# Minibinder mutations at a strand-rich site on a 2OG-Fe(II) oxygenase

This site on a 2OG-Fe(II) oxygenase poses two chemical problems at once. Its strands offer backbone groups that need well-aligned hydrogen-bond partners, while their largely nonpolar side chains need cover without stranding nearby polar groups away from water. All structures and binding outcomes described here are computational predictions, and none comes from an experiment.

Target sequence: MIGSTHPLLQMWGYKYRHDQPATHPHADFAAVNVNFWITADAANQNPDSGGLIVYDIEAPKEWDFDTYNRQGNRISDFLQESAAQSIAIPYRCNRAVIFNSDLFHATAPLAFLPGYANQRINITNAVR

Starting binder, 64 residues: MLRLVYESDLIRVYLSDDELVIQIDDKLGLDPLDFIQSIKIIIRKNYVEIILPNGEIARVPKNF

Modelled complex:
Amino acid sequence: MIGSTHPLLQMWGYKYRHDQPATHPHADFAAVNVNFWITADAANQNPDSGGLIVYDIEAPKEWDFDTYNRQGNRISDFLQESAAQSIAIPYRCNRAVIFNSDLFHATAPLAFLPGYANQRINITNAVR
Amino acid sequence: MLRLVYESDLIRVYLSDDELVIQIDDKLGLDPLDFIQSIKIIIRKNYVEIILPNGEIARVPKNF
Repeated sequence: MIGSTHPLLQMWGYKYRHDQPATHPHADFAAVNVNFWITADAANQNPDSGGLIVYDIEAPKEWDFDTYNRQGNRISDFLQESAAQSIAIPYRCNRAVIFNSDLFHATAPLAFLPGYANQRINITNAVR
Repeated sequence: MLRLVYESDLIRVYLSDDELVIQIDDKLGLDPLDFIQSIKIIIRKNYVEIILPNGEIARVPKNF
């Protein structure tokens, strides 16, 4: 359960393709993101990756959803122009990452074992 | 840079300028989905409160 005074917990599971390349950076403007990782570490063939990249730059407040979430080239240009820095948080089973959802972030490149049971699963929560 | 800000038999919590990372101890033998349903994460103005199934309460600073 995640929240503030009267938490509304919304959870969804997201299953990734085992060899998915890094996603383009995006923001969600959902106050706080909580990402939980539940797939066993034995499925991850690259323990230094497979997790999350979080940038130190928030999406501009005036950007609309399509711009801050989907326009990858514009987002990449903005991050470069802002000299944005990032931190890579490697995948680990039973790890949660909590951050301001206004920050740009991306899934790091995946190298999981093939097969349905081995695919990376992200349990995502958003709380305002 | 992530730095350790809380440690117990159940969890380790790390803090950076922009994120908080919680690592649950693998030795607990908990199914990850059961663990998610057993903990409570409360985001307060200046800190995050993590309530564990054994009654342990971790209060950690936040930068976001």

In the starting model, binder Leu20, Ile22 and Ile24, on the third strand, form backbone hydrogen bonds with target Ile98, Ala96 and Asn94. The binder's first helix lies against target Phe36 and Ile38. Every mutation is in the binder, and each trial is compared with the baseline, the best design up to that point.

## 1. Val21Gln

Val21Gln is expected to reduce affinity sharply. Binder Val21 sits on the pairing strand against target Ile89, Arg95 and Val97, whereas the glutamine variant cannot be placed reliably on the target. A polar amide probably suits this mostly nonpolar pocket poorly. Valine stays.

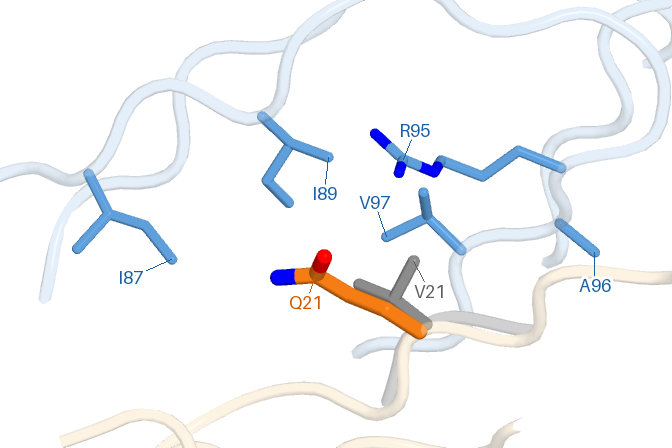
Val21Gln near target Ile89, Arg95 and Val97, with the old side chain in gray, the new one in orange and target residues in blue. These views use one predicted model apiece and draw its polar contacts as dashes; the discussion ignores those that don't recur across predictions.

## 2. Arg44His

Arg44His is predicted to be beneficial. The loop arginine has no consistent partner, and histidine only grazes target Thr5. Elsewhere, binder Glu19 gains contact with target Val54, and binder Asp18 loses contact with target Asp56. These small changes do not clearly explain the gain. His44 joins the baseline.

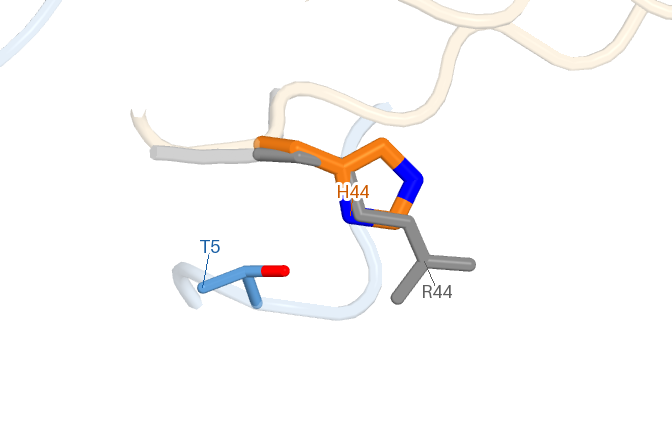
Arg44His beside target Thr5.

## 3. Asp18Leu/Ile41Val

Together, Asp18Leu/Ile41Val are expected to hurt binding. In the loop, binder Asp18 touches only target Leu103, while leucine also reaches Val54, Asp56 and Ile87. On the fourth strand, binder Ile41 has a backbone hydrogen bond to target Gly3; valine lacks it and just brushes target Ile98. The loss there may outweigh the added loop contacts, but neither mutation is tested alone. Both are dropped.

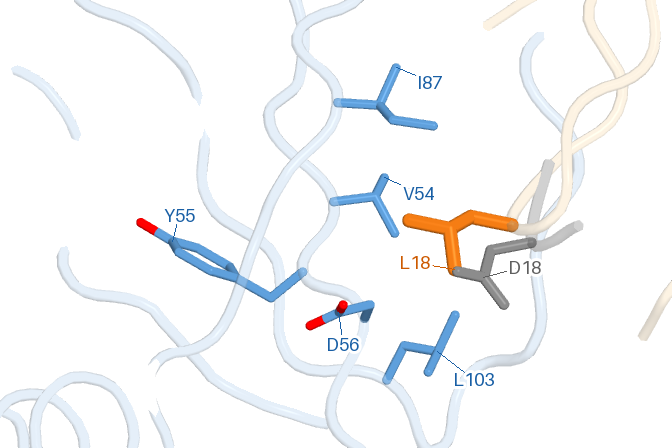
Asp18Leu among target Val54, Asp56, Ile87 and Leu103.

## 4. Ile41Glu

The model makes Ile41Glu far less likely to bind. Binder Ile41 hydrogen-bonds through its backbone to target Gly3 and, in the starting model, lies against target Phe36 and Ile98. With glutamate, no dependable complex emerges, plausibly because burying a carboxylate in such nonpolar surroundings is costly. Isoleucine is retained.

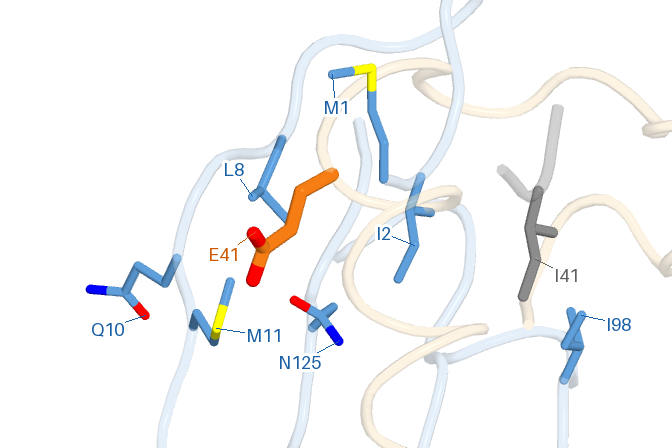
Ile41Glu laid onto the earlier design's pose, near target Met1, Ile2, Leu8 and Ile98.

## 5. Ile22Leu

Ile22Leu is predicted to be neutral. Both residues touch target Ala96 and keep the backbone hydrogen bond to it. Leucine also reaches target Ile98, but binder Leu20 loses its side-chain contact there, so the similar nonpolar side chain seems mainly to redistribute packing. The baseline keeps Ile22.

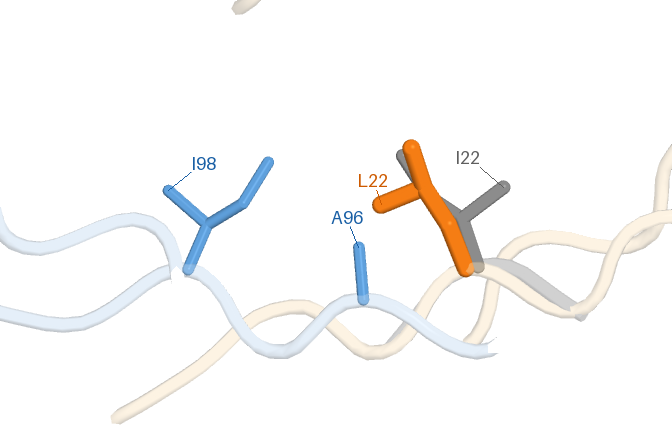
Ile22Leu with target Ala96 and Ile98.

## 6. Phe64Trp

Phe64Trp leaves expected affinity about the same. The binder's terminal phenylalanine rests on target Val32, Ile98, Phe99 and Asn100, and tryptophan keeps all but Val32. Either aromatic ring appears adequate for this patch, and Phe64 remains.

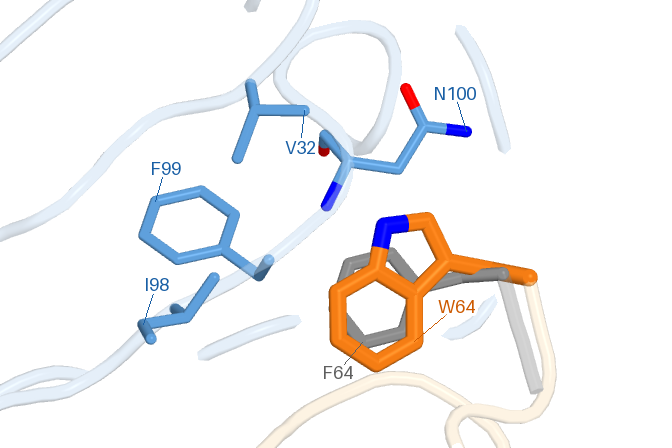
Phe64Trp against target Val32, Ile98, Phe99 and Asn100.

## 7. Phe35Tyr

Phe35Tyr is expected neither to help nor to hurt. On the binder's first helix, phenylalanine contacts target Phe36, whereas tyrosine contacts target Asn94. Tyrosine preserves the ring and may simply trade one contact for another. It is not adopted.

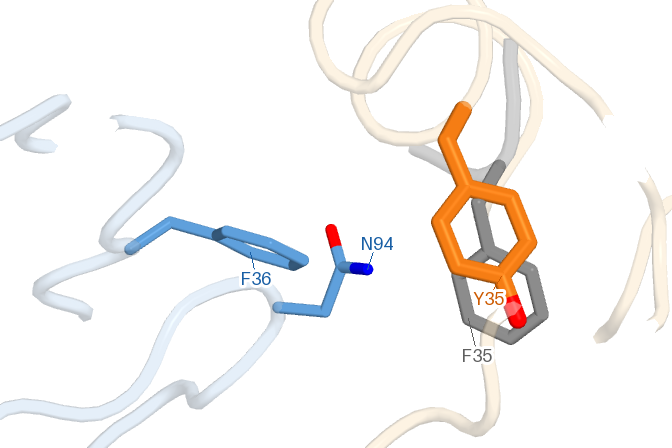
Phe35Tyr with target Phe36 and Asn94.

## 8. Leu30Tyr

Leu30Tyr is predicted to be deleterious. Neither residue makes lasting contact with the target from this loop, although binder Glu19 switches from target Val54 to Phe99. The contacts offer no clear cause, and the baseline is unchanged.

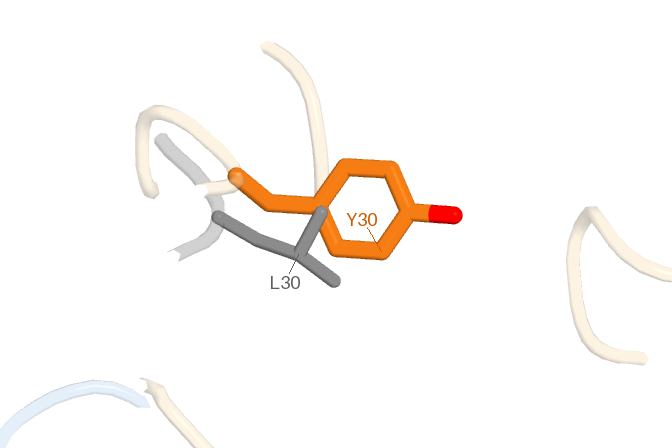
Leu30Tyr, with no target residue close enough to be drawn.

## 9. Glu19Ala/Ile36Pro

Glu19Ala/Ile36Pro is expected to enhance affinity. On the pairing strand, binder Glu19 lies against target Val54 and Ile89, while alanine makes only light contact with target Ile89, Ile98 and Phe99. In the helix, proline keeps isoleucine's contact with target Phe36 and adds a backbone hydrogen bond to target Met1.

Nearby, binder Phe35 gains target Ile38 and Arg95, and binder Leu30 forms a backbone hydrogen bond with target Asn94. Removing a charge from a nonpolar surface could help, as could reseating the helix, but the credit cannot be divided. Both mutations enter the baseline.

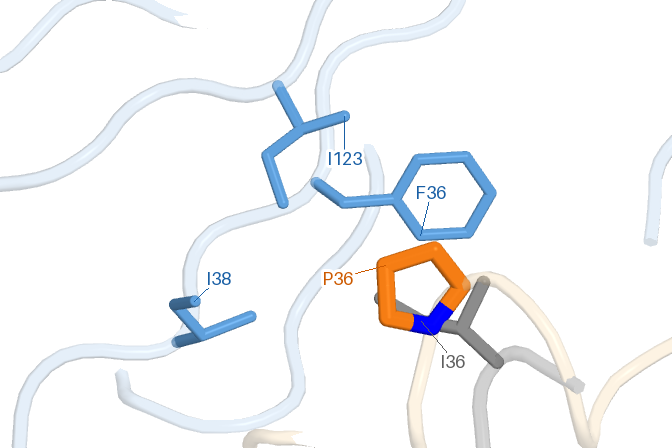
Ile36Pro near target Phe36, Ile38 and Ile123.

## 10. Gln23Val/Phe35Tyr

Predicted binding changes little with Gln23Val/Phe35Tyr. Binder Gln23 hydrogen-bonds to target Arg95 and the backbone of Cys93 and Asn94; valine replaces these bonds with packing against target Ile89 and Arg95. Tyr35 keeps most of phenylalanine's contacts, loses target Ile38 and adds hydrogen bonds to the backbone of target Asn94 and Ala96.

The binder also settles in a different position, and its Leu20 no longer pairs with target Ile98. Gains and losses may roughly cancel. Neither mutation is kept.

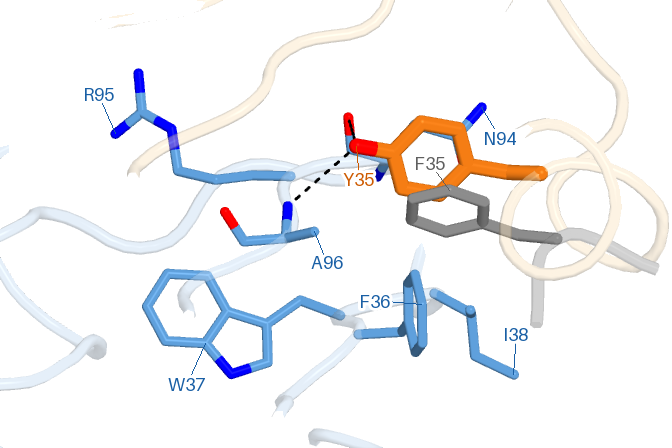
Phe35Tyr among target Phe36, Ile38, Asn94, Arg95 and Ala96.

## 11. Ala19Gly/Ile24Val

By the model, Ala19Gly/Ile24Val is less likely to bind. Glycine loses alanine's faint contact with target Ile89, while valine preserves the backbone hydrogen bond from binder position 24 to target Asn94. Binder Leu30 and Pro32, however, both lose their contacts with that asparagine. Glycine's flexibility or valine's smaller bulk could loosen the strand and its neighbors; the trial does not distinguish them. Ala19 and Ile24 stay.

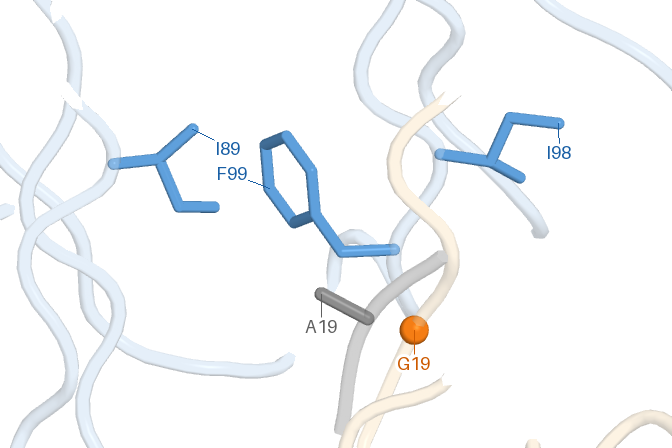
Ala19Gly near target Ile89, Ile98 and Phe99.

## 12. Lys62Arg

Lys62Arg has no appreciable effect on predicted affinity. The loop lysine has no regular target partner, and arginine merely skims target Val32, as might be expected for a charge-preserving swap at the edge of the interface. Lysine is retained.

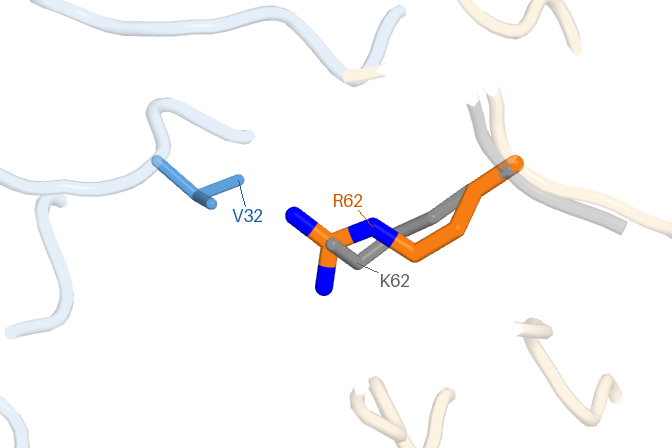
Lys62Arg beside target Val32.

## 13. Asp18Asn

Asp18Asn is expected to help binding. In the current baseline, binder Asp18 contacts target Asp56 and Leu103. Asparagine hydrogen-bonds to the backbone of target Val54 and lies against Val54, Asp56 and Ile87. The amide is nearly the same size as the carboxylate, but it can donate a hydrogen bond and presumably relieves repulsion from target Asp56. Binder Pro36 also gains target Ile123, though backbone bonds to target Met1 disappear. Asn18 is carried forward.

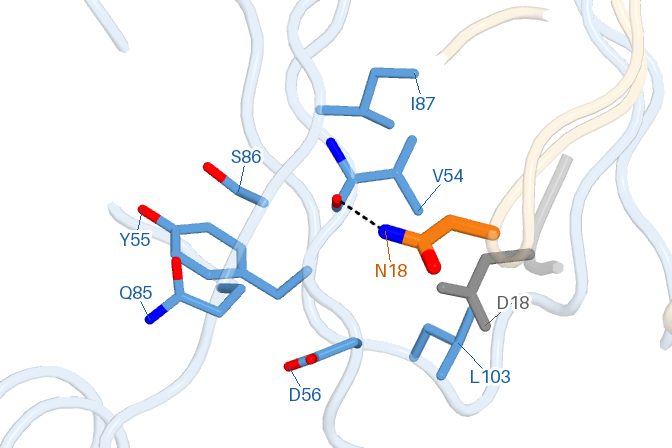
Asp18Asn among target Val54, Asp56, Ile87 and Leu103.

## 14. Val21Tyr

Val21Tyr is expected to lower affinity. Binder Val21 now touches target Ile89 and Arg95; tyrosine adds Val97, while binder Leu2 loses target Ile87. The extra reach brings no benefit. Taken with the glutamine result, this suggests a pocket suited to a compact, nonpolar, strand-favoring residue. Valine stays.

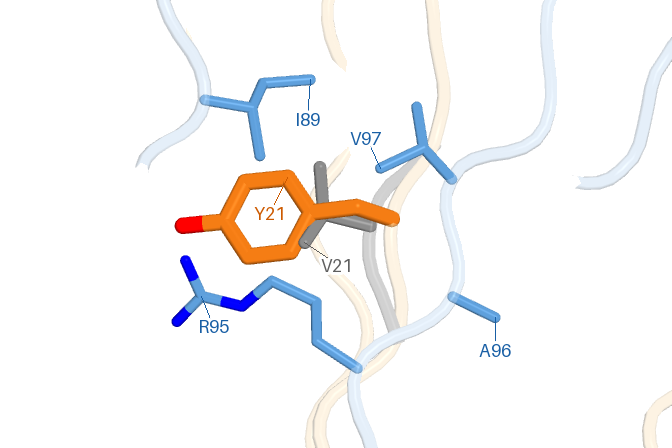
Val21Tyr against target Ile89, Arg95 and Val97.

## 15. Pro36Lys/Ile43Phe

The model rates Pro36Lys/Ile43Phe as deleterious. Lysine gives up proline's contacts with target Phe36 and Ile123. On the fourth strand, phenylalanine keeps isoleucine's contact with target Val32 and adds Ile98 and Val127. Binder Gln23 and Leu30 lose hydrogen bonds to target Asn94, although binder Asp26 gains one. Uncovering the nonpolar patch under the helix is a plausible cause, but the larger ring may also contribute. Both mutations are discarded.

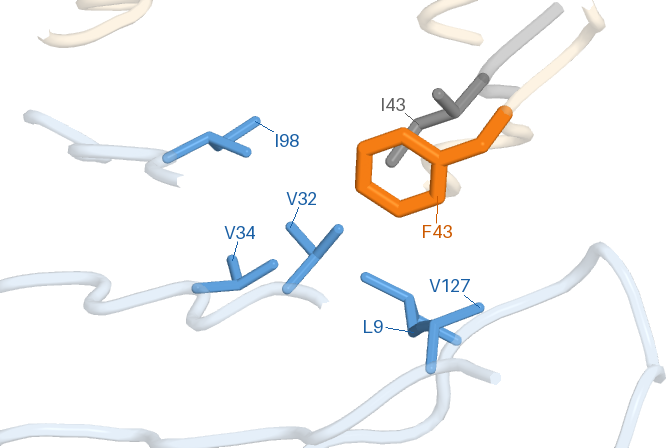
Ile43Phe near target Val32, Val34, Ile98 and Val127.

## 16. Phe35Arg

A large loss of affinity is predicted for Phe35Arg. Binder Phe35 nestles among target Phe36, Ile38, Asn94, Arg95 and Ala96, whereas arginine holds no stable contact. The binder moves, and its Asn18 loses target Val54 and Ile87. Since tyrosine is tolerated, the position appears to need an uncharged ring, and a positive charge near target Arg95 may add to the penalty. Phe35 remains.

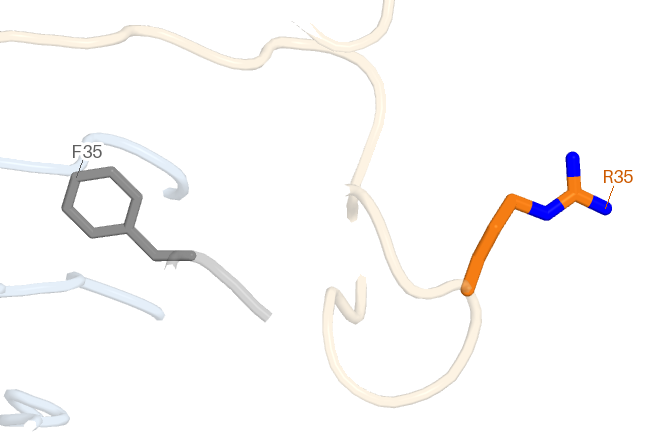
Phe35Arg with the old binder laid onto the new pose and no target residue close enough to be drawn.

## Final design and preferences of the site

The best design is the baseline from trial 13, carrying Asp18Asn/Glu19Ala/Ile36Pro/Arg44His. It is predicted to bind far better than the starting binder, and its interface is modelled with confidence.

Final binder: MLRLVYESDLIRVYLSDNALVIQIDDKLGLDPLDFPQSIKIIIHKNYVEIILPNGEIARVPKNF

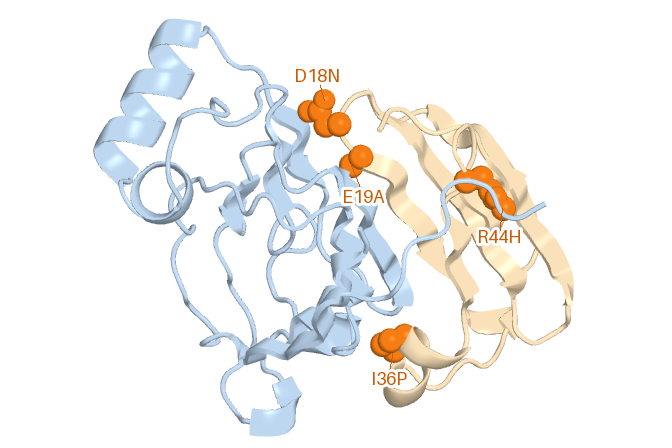
The final complex, with the target in pale blue, the binder in pale orange and side chains that differ from the start as orange spheres.

The predictions favor a binder strand whose positions 20, 22 and 24 pair with target Ile98, Ala96 and Asn94. Along it, they favor compact valine at 21 and accept isoleucine or leucine at 22. Binder Gln23 adds hydrogen bonds around target Cys93 to Arg95, although it can be exchanged for valine alongside Tyr35. In the preceding loop, a neutral amide at 18 suits target Val54 and Asp56.

Around this strand, the models favor nonpolar cover for target Phe36, Ile98 and Val32: an aromatic ring at binder position 35, isoleucine at 41 and 43, and phenylalanine or tryptophan at 64. Ala19 and Pro36 are supported only as a pair, and His44 is favored for unclear reasons. The predictions argue against charged side chains at 35 and 41, polar or bulky ones at 21, and tyrosine at 30. They give no reason to add bulk merely to touch more of the target.